Side-chain swaps in an antibody Fv against a DUF6751 family protein

The target was a DUF6751 family protein from Oscillospiraceae, possibly a single domain of it: MIKAIETVTVVNHTLDGDDDIFRCTVVRGASWYWQNNVSVSESGLNSARLLKCRIPAGNVPEGLTVNPGDKIVLGALESVSAEEFGELAHTHESATVLDVHRNLFGVNRHIYIEGA

The starting Fv, with heavy and light chains each numbered sequentially: VH: QVQLQQSDAELVKPGASVKISCKASGYTFTSKAIHWVKQKPEQGLEWIGYIFPKNGKTKYNEKFKGKATLTADKSSSTAYMQLNSLTSEDSAVYFCKMNAAGYWGQGTTLTVSS VL: DIVMTQSQKFMSTSLGNRVSVTCKASQNVGRLLAWFQQKPGQSPKTLIYSASSRFSGVPDRFTGSGSGTDFTLTINNVQSEDLAEYFCQQYDDLPFTFGGGTKLEIK

Predicted complex (target, then binder):
Amino acid sequence: MIKAIETVTVVNHTLDGDDDIFRCTVVRGASWYWQNNVSVSESGLNSARLLKCRIPAGNVPEGLTVNPGDKIVLGALESVSAEEFGELAHTHESATVLDVHRNLFGVNRHIYIEGA
Amino acid sequence: QVQLQQSDAELVKPGASVKISCKASGYTFTSKAIHWVKQKPEQGLEWIGYIFPKNGKTKYNEKFKGKATLTADKSSSTAYMQLNSLTSEDSAVYFCKMNAAGYWGQGTTLTVSS
Amino acid sequence: DIVMTQSQKFMSTSLGNRVSVTCKASQNVGRLLAWFQQKPGQSPKTLIYSASSRFSGVPDRFTGSGSGTDFTLTINNVQSEDLAEYFCQQYDDLPFTFGGGTKLEIK
């Protein structure tokens, strides 16, 4: 089904006291593909990119959570400060998670993530 | 407890430079970034940049590159912002702030008068 | 840059009422949104961070809600000391940006 050879990082936002904390989970063995969508609107042609990321079930780290609004980043990140989180779109290939599907039955069990 | 104490108001002439200080107390200075914000009544609030005192890392809003220089002195727990080549457009109140969404300094009013 | 829009520049209310200040982001900022209060002649103070978390010392009558692009600051039981300007700020992506502000008048 998928060539899951990429390393990606899921970045979850949590709180500790008055501090914003960004927890990184490195996932080894994911697919990472940008789909270019072109649409026609009243103002002309529109182009948008949709990230499609798949993590085979066998590669899902224990305790991984992925929710809409999280970030997914190509590569390994061990930690991120709040200020560094604000830099991610400028320093790494990344997307904001829009949707998550857990395909946990059948022969190709995986987590499917769409981002932009 | 947490306090950011800024230097006094400045009245300066065009073309000069100014250095605004922000002295931190009540927390570990090196553990949090110091952000700087400009406020003008007609233009609202603008983020200038941040410095992380532990290692001196800075980032600037592109609008303020070349205008502002951020530094920090760990021994005095004080952050500084230098503004160069002042014009009337630089007249504003300038704030330091701990973290992106934390404690604010009291503000330093800068008046650039031709 | 992410544009933060506060569509109401002025709002007027009476003591004890509930008022809501809105803020819209031009792109998804998750929950990385703060609300600040600035009383006349004073520096801003942080009310809300992470969209809905009250900062230390902030009264329970201030609540934040929303995620993504649409955010609301709700002030219940408005008091006379709530006369102020209210700003939102996103801190999801550099440069961090502020809304234009909403001035709350009482009475």
């Amino acid at each position: 089904m998928i060539k899951a050879i990429e390393t990606v990082t899921v970045v979850n936002h949590t709180l500790d006291g008055d501090d914003d904390i960004f927890r990184c989970t490195v996932v080894r063995g994911a697919s990472w593909y940008w789909q270019n969508n072109v649409s026609v609107s009243e103002s002309g042609l529109n182009s948008a990119r949709l990230l499609k990321c798949r993590i085979p079930a066998g590669n899902v780290p224990e305790g991984l959570t992925v929710n809409p609004g999280d970030k997914i980043v190509l590569g390994a990140l061990e930690s991120v400060s709040a200020e560094e989180f604000g830099e991610l779109a400028h320093t790494h290939e990344s997307a904001t998670v829009l949707d998550v599907h857990r395909n946990l039955f059948g022969v190709n069990r995986h987590i499917y993530i769409e981002g932009a | 407890q947490v306090q950011l104490q800024q230097s006094d108001a400045e009245l300066v002439k065009p073309g000069a430079s100014v250095k605004i200080s922000c002295k931190a107390s009540g927390y570990t200075f090196t553990s949090k970034a110091i952000h700087w914000v400009k406020q003008k009544p007609e233009q609202g609030l603008e983020w200038i940049g941040y410095i992380f005192p532990k290692n001196g890392k800075t980032k600037y809003n592109e609008k303020f590159k070349g205008k502002a220089t951020l530094t920090a002195d760990k021994s005095s727990s004080t952050a500084y912002m230098q503004l160069n080549s002042l014009t009337s457009e630089d007249s504003a109140v300038y704030f330091c702030k701990m973290n992106a969404a934390g404690y604010w300094g009291q503000g330093t009013t800068l008046t650039v008068s031709s | 840059d992410i544009v933060m829009t506060q569509s109401q520049k002025f709002m007027s209310t009476s003591l004890g009422n509930r008022v809501s200040v809105t803020c819209k982001a031009s792109q998804n900022v998750g929950r990385l949104l703060a609300w600040f209060q600035q009383k006349p002649g004073q520096s801003p103070k942080t009310l809300i961070y992470s969209a809905s978390s009250r900062f230390s010392g902030v009264p329970d009558r201030f609540t934040g809600s929303g995620s993504g692009t649409d955010f609301t600051l709700t002030i219940n039981n408005v008091q006379s000391e709530d006369l102020a300007e209210y700003f939102c700020q996103q801190y999801d992506d550099l440069p961090f940006t502020f809304g234009g502000g909403t001035k709350l008048e009482i009475k």

All structures and binding effects described here were predicted by a model, and none were measured.

Variant 1. Heavy H35N and heavy K57S were made together in the starting design, the first parent. His35 in CDR-H1 had hydrogen-bonded to and rested against target Glu83, while Lys57 in CDR-H2 had formed a salt bridge with target Glu87. The variant came out far behind in the prediction and was dropped. The model could not place it reliably. Shorter, neutral side chains probably served these helix glutamates poorly, though either swap could have been responsible.

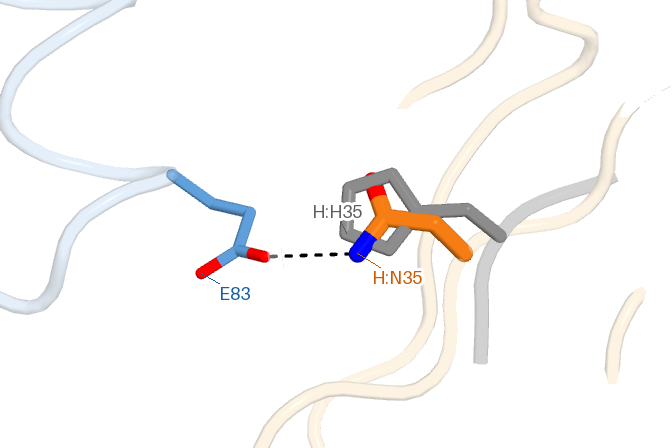
Heavy H35N beside target Glu83, with the old side chain in gray, the new one in orange and target residues in blue. Here and below, any dashes link polar atoms that lie close in one sampled model; some don't hold up in repeat predictions, and the text doesn't count them.

Variant 2. Heavy A33L enlarged a CDR-H1 alanine that lay against target Glu83. This was computed to be highly unfavorable, and the parent stayed. No dependable binding geometry emerged. With a methyl group already reaching the target, there was probably no room for leucine.

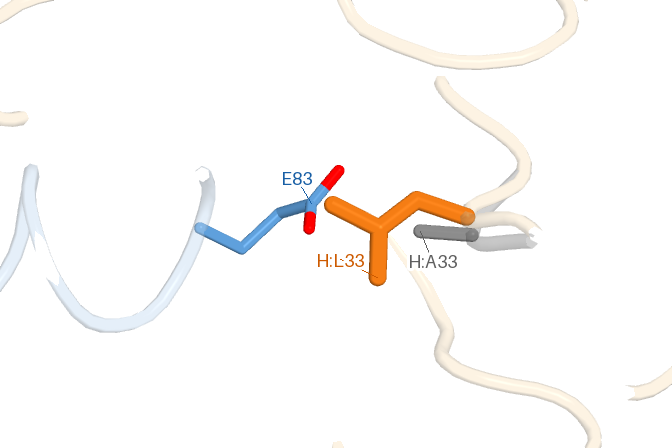
Heavy A33L overlaid on the parent's pose, with target Glu83.

Variant 3. Light L94I changed a CDR-L3 leucine that packed against target Gly86 and Glu87 and used its backbone to hydrogen-bond with Gly86 and His90. The swap was predicted to boost binding, and the variant became the parent. Ile94 kept the backbone bonds and packed against Glu87 and His90, while light Arg31 gained hydrogen bonds to target His13. Isoleucine branches closer to the backbone than leucine, a shape that may fit this helix surface better.

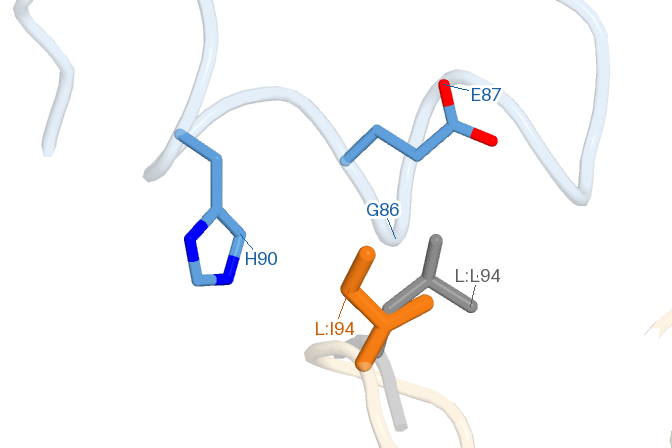
Light L94I with target Gly86, Glu87 and His90.

Variant 4. Heavy A101R was paired with light D93N. Ala101 in CDR-H3 had no persistent contact with the target, and Asp93 in CDR-L3 hydrogen-bonded to target His90. The pair was far inferior by the score and was discarded. The complex was too uncertain to interpret. A bulky arginine might have disturbed CDR-H3, or the neutral amide might have been a poorer partner for His90, but the effects could not be separated.

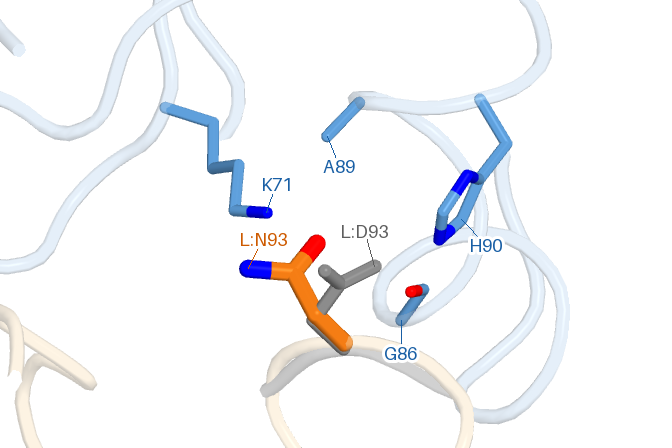
Light D93N with target Lys71, Gly86, Ala89 and His90.

Variant 5. Light D92I replaced a CDR-L3 aspartate that formed a salt bridge with target Lys71. It came out behind the parent in the prediction and was not kept. Ile92 packed against target Lys71 and Thr96, and its backbone hydrogen-bonded to Lys71. Nonpolar contact apparently did not make up for losing a polar side chain next to these polar strand residues.

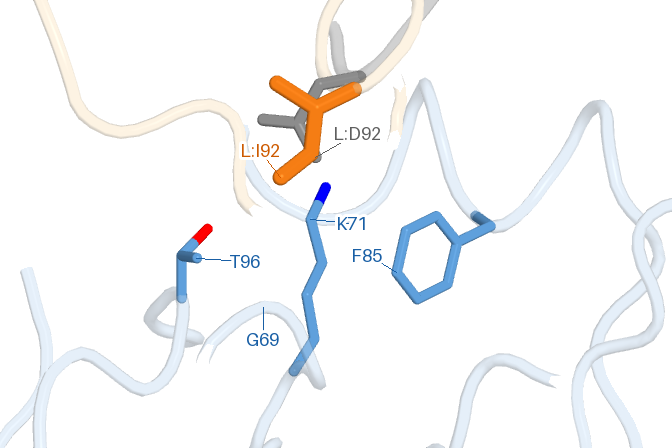
Light D92I with target Gly69, Lys71, Phe85 and Thr96.

Variant 6. Heavy A100I enlarged a CDR-H3 alanine that only grazed target Glu83. The swap was computed to be favorable and was carried forward. Ile100 packed against target Ala82 and Glu83, probably filling space that alanine had left open. The gain came even though light Arg31 lost its bonds to target His13 and light Asn28 lost contact with target Leu98.

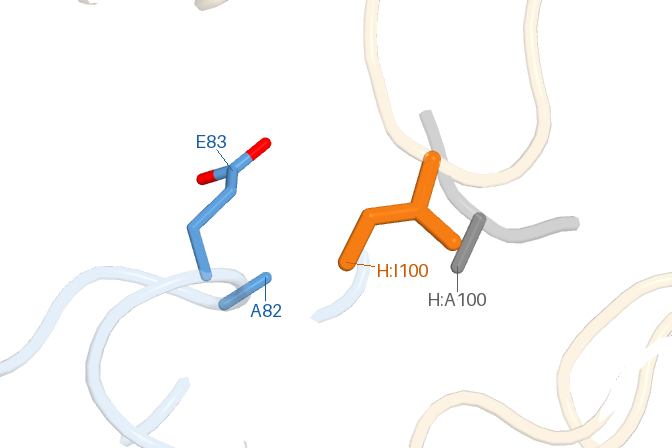
Heavy A100I with target Ala82 and Glu83.

Variant 7. Light S50L altered a CDR-L2 serine that, in this parent, brushed target His13, Leu15 and Asp20. It was predicted to diminish binding sharply, so serine stayed. The model found no convincing arrangement for the complex. The gap beside these strand residues was probably too narrow for leucine, a reminder that faint contact need not mean spare room.

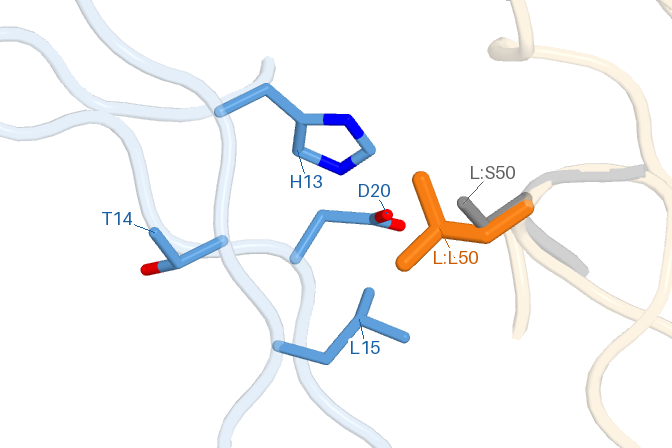
Light S50L overlaid on the parent's pose, with target His13, Thr14, Leu15 and Asp20.

Variant 8. Light D93A removed the carboxylate that hydrogen-bonded to target His90. The variant was inferior by the score and was set aside. Ala93 made only glancing contact with target Gly86. Because this swap came alone, it gave more direct evidence than variant 4 that the bond to His90 was useful.

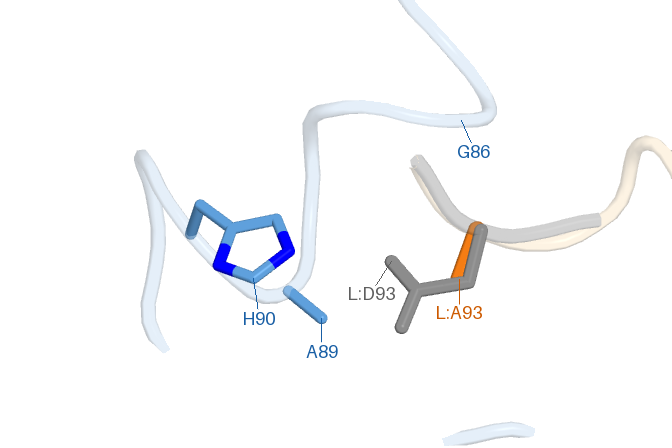
Light D93A with target Gly86, Ala89 and His90.

Variant 9. Heavy I100Y put an aromatic ring where isoleucine packed against target Ala82 and Glu83. In the prediction it fell far behind the parent, which was retained. Its placement on the target was unreliable. The space that accepted isoleucine was probably too small for a long, rigid tyrosine.

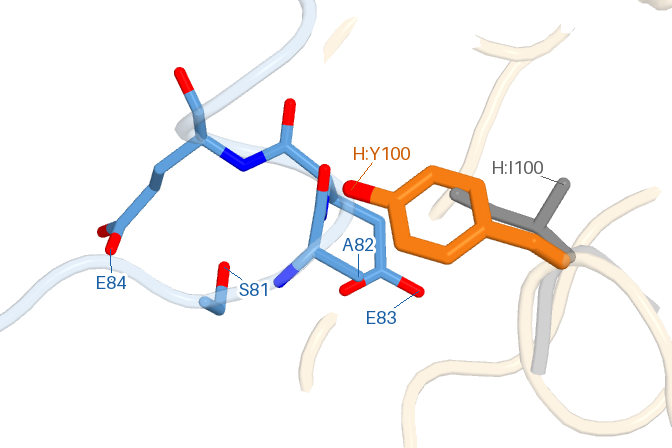
Heavy I100Y overlaid on the parent's pose, with target Ser81, Ala82, Glu83 and Glu84.

Variant 10. Light Y49F was combined with light D92N. Framework Tyr49 had rested on target Leu15 and Asp18 and hydrogen-bonded to the backbone of Gly17, while Asp92 had its salt bridge with target Lys71. The combination came out ahead in the prediction and became the parent. Phe49 gave up the hydrogen bond but extended its packing to target Asp20. Asn92 hydrogen-bonded to target Thr96 and, through its backbone, to Lys71, and light Asn28 regained target Leu98. Neither swap could be credited alone. Read alongside variant 5, the result suggested that position 92 could do without a charge if it stayed polar.

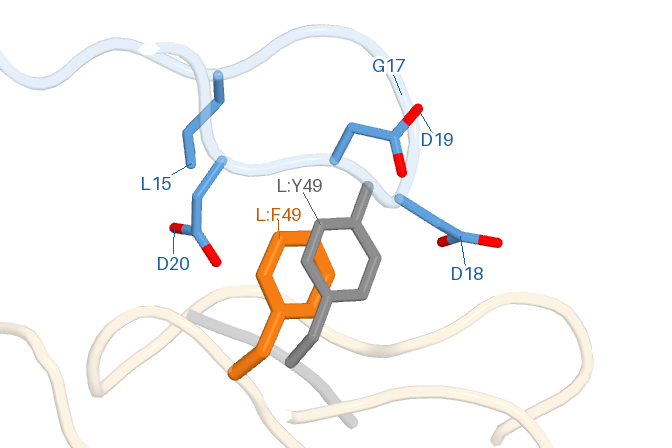
Light Y49F with target Leu15, Gly17, Asp18, Asp19 and Asp20.

Variant 11. Heavy K59N and light F49V shortened two side chains. Lys59 in CDR-H2 had lain against target Glu87, and Phe49 against target Leu15, Asp18 and Asp20. The variant was about level by the score, and the parent stayed. Asn59 kept the contact with Glu87 and added a hydrogen bond, and light Ile94 picked up target Gly86, but Val49 scarcely reached Leu15 and Asp18. A gain may have offset a loss, or both swaps may have mattered little.

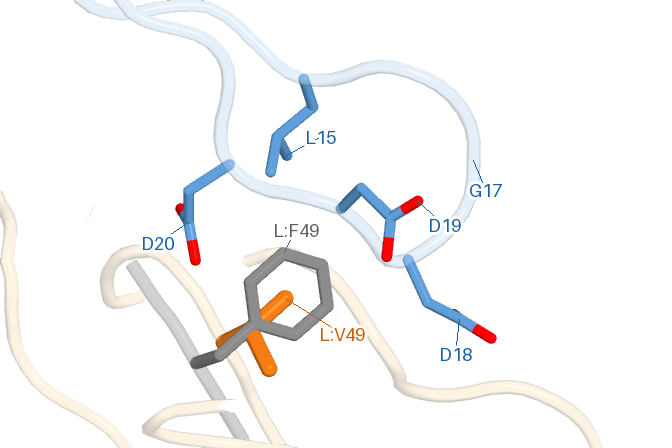
Light F49V with target Leu15, Gly17, Asp18, Asp19 and Asp20.

Variant 12. Heavy Y103E came with light L32Y. Tyr103 in CDR-H3 had only skimmed target Asp18, whereas Leu32 in CDR-L1 nestled against target His13, Phe22 and Phe85. The pair was computed to be strongly unfavorable and was dropped. No trustworthy complex resulted. Glutamate could have been repelled by Asp18, and tyrosine could have overfilled the aromatic patch, so the cause remained open.

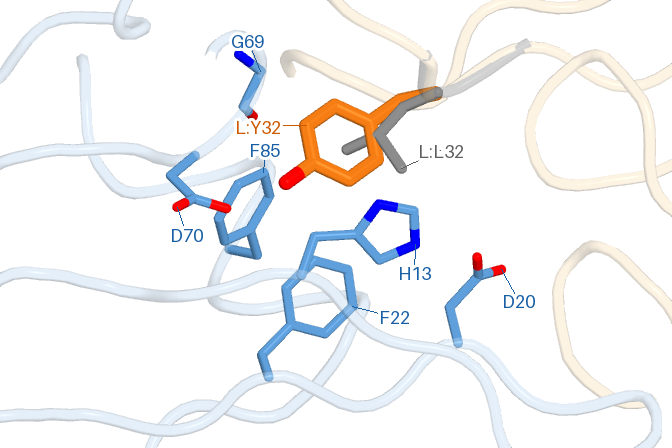
Light L32Y overlaid on the parent's pose, with target His13, Asp20, Phe22, Gly69, Asp70 and Phe85.

Variant 13. Heavy I100R introduced a positive charge in place of the isoleucine resting on target Ala82 and Glu83. It was predicted to diminish binding and was not adopted. Arg100 formed a salt bridge with target Asp20, packed against Ala82 and hydrogen-bonded to its backbone, and light Asn28 gained contacts with target Thr96. However, neither Arg100 nor heavy His35 packed against Glu83, and light Phe49 lost Asp20. The new charge pair seemed to cost more in close fit than it returned.

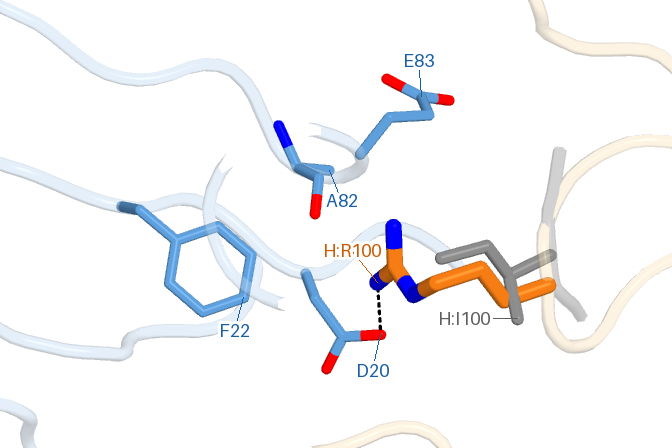
Heavy I100R with target Asp20, Phe22, Ala82 and Glu83.

Variant 14. Light G30S added a small side chain to a CDR-L1 glycine that was only just within reach of target Gly69. The swap was computed to be roughly neutral, so glycine remained. Ser30 was similarly marginal, while light Asn28 lost target Leu98 and light Asn92 lost its bond to target Thr96. Those contacts may have contributed little individually.

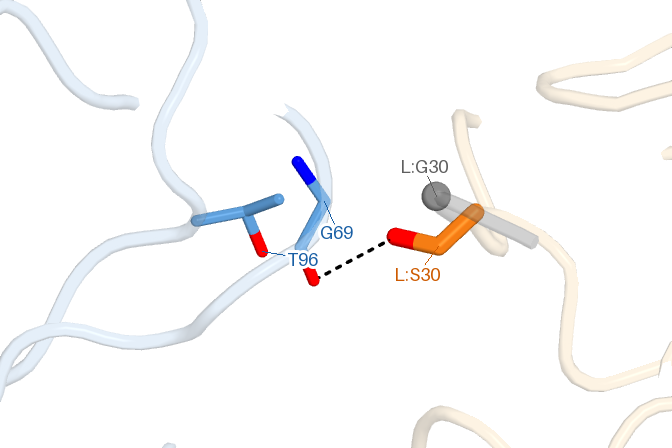
Light G30S with target Gly69 and Thr96.

Variant 15. Heavy Y50K replaced a CDR-H2 tyrosine that packed against target Glu83 and Glu87 and hydrogen-bonded to Glu87. The variant was far inferior by the score, leaving the parent in place. Lys50 packed against Glu87, formed a salt bridge with it and bonded to the backbone of Glu83. Yet heavy His35 lost its hold on Glu83, and heavy Lys57 lost a salt bridge with target Glu84. The ring probably supported this whole network in a way that a flexible lysine could not.

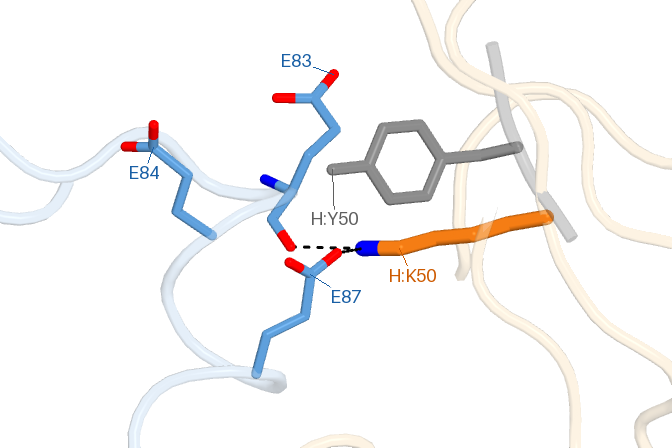
Heavy Y50K with target Glu83, Glu84 and Glu87.

Variant 16. Heavy I100P exchanged the isoleucine against target Ala82 and Glu83 for proline. It came out about even in the prediction, and isoleucine was kept. Pro100 packed against the same residues. Since alanine, arginine and tyrosine had all done worse than isoleucine, the site appeared to prefer a compact, medium-sized nonpolar side chain.

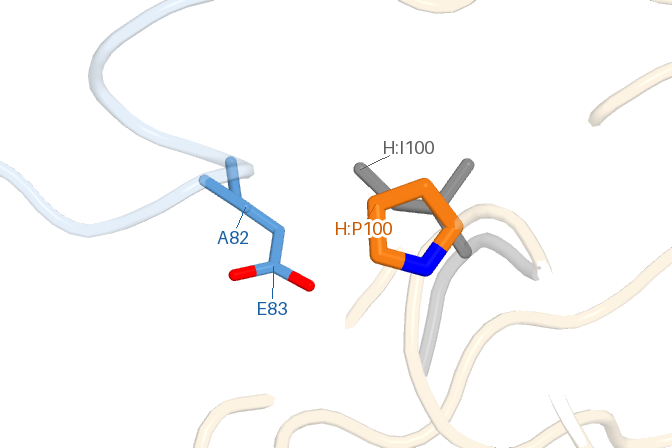
Heavy I100P with target Ala82 and Glu83.

Variant 17. Light D93S was paired with light I94L, a return to the original leucine. Asp93 had hydrogen-bonded to target His90, and Ile94 had packed against target Glu87 and His90. The pair was computed to be unfavorable and was discarded. Ser93 merely grazed target Gly86, and Leu94 kept its backbone bonds and Glu87 contact but no longer packed against His90. Light Asn28 and Asn92 also lost their respective contacts with target Leu98 and Thr96. In line with variants 3 and 8, weaker engagement of His90 was a plausible cause, though each swap's share was unknown.

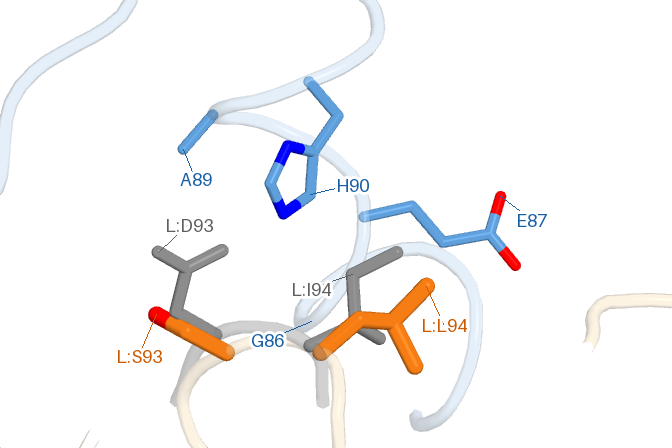
Light I94L and D93S with target Gly86, Glu87, Ala89 and His90.

The best design overall was variant 10, carrying heavy A100I and light Y49F, D92N and L94I. It was far superior to the starting Fv by the score, and its interface was predicted with confidence.

Its sequence was: VH: QVQLQQSDAELVKPGASVKISCKASGYTFTSKAIHWVKQKPEQGLEWIGYIFPKNGKTKYNEKFKGKATLTADKSSSTAYMQLNSLTSEDSAVYFCKMNIAGYWGQGTTLTVSS VL: DIVMTQSQKFMSTSLGNRVSVTCKASQNVGRLLAWFQQKPGQSPKTLIFSASSRFSGVPDRFTGSGSGTDFTLTINNVQSEDLAEYFCQQYNDIPFTFGGGTKLEIK

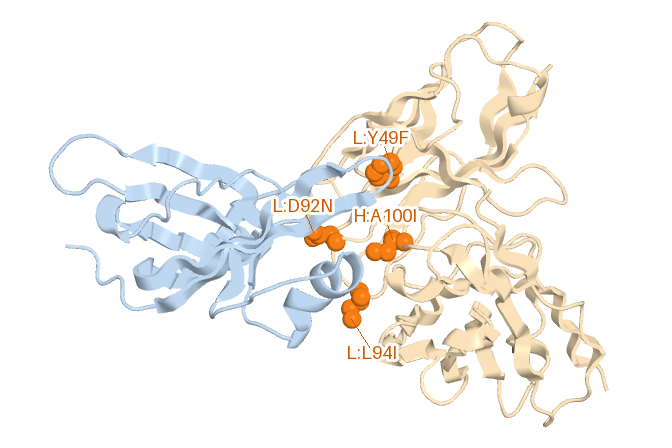
The whole final complex, with the target in pale blue, the binder in pale orange and side chains that differ from the start as orange spheres.

The predictions favored a close fit along the target's helical stretch from Ala82 to His90. On the heavy chain, this meant a small Ala33, an aromatic Tyr50 and a compact nonpolar residue such as isoleucine or proline at 100. His35 and Lys57, changed only together, were best kept as partners for the target's glutamates. On the light chain, a hydrogen-bonding Asp93 and a branched Ile94 suited target His90.

Against the target's strands and loop, the favored design kept light Leu32 on the aromatic patch, a small Ser50 and a polar residue at 92. Light position 49 seemed more forgiving. Target Asp18, Asp19 and Asp20 also had polar partners in light Ser56, heavy Lys32 and Asn99, and light Tyr91, none of which was varied. The predictions argued against bulk at heavy 33 or light 50, tyrosine at heavy 100, and removing the carboxylate at light 93. Although the target surface was acidic, positive charges at heavy 50 and 100 formed salt bridges and still lowered predicted binding, probably because they disturbed the packing around them.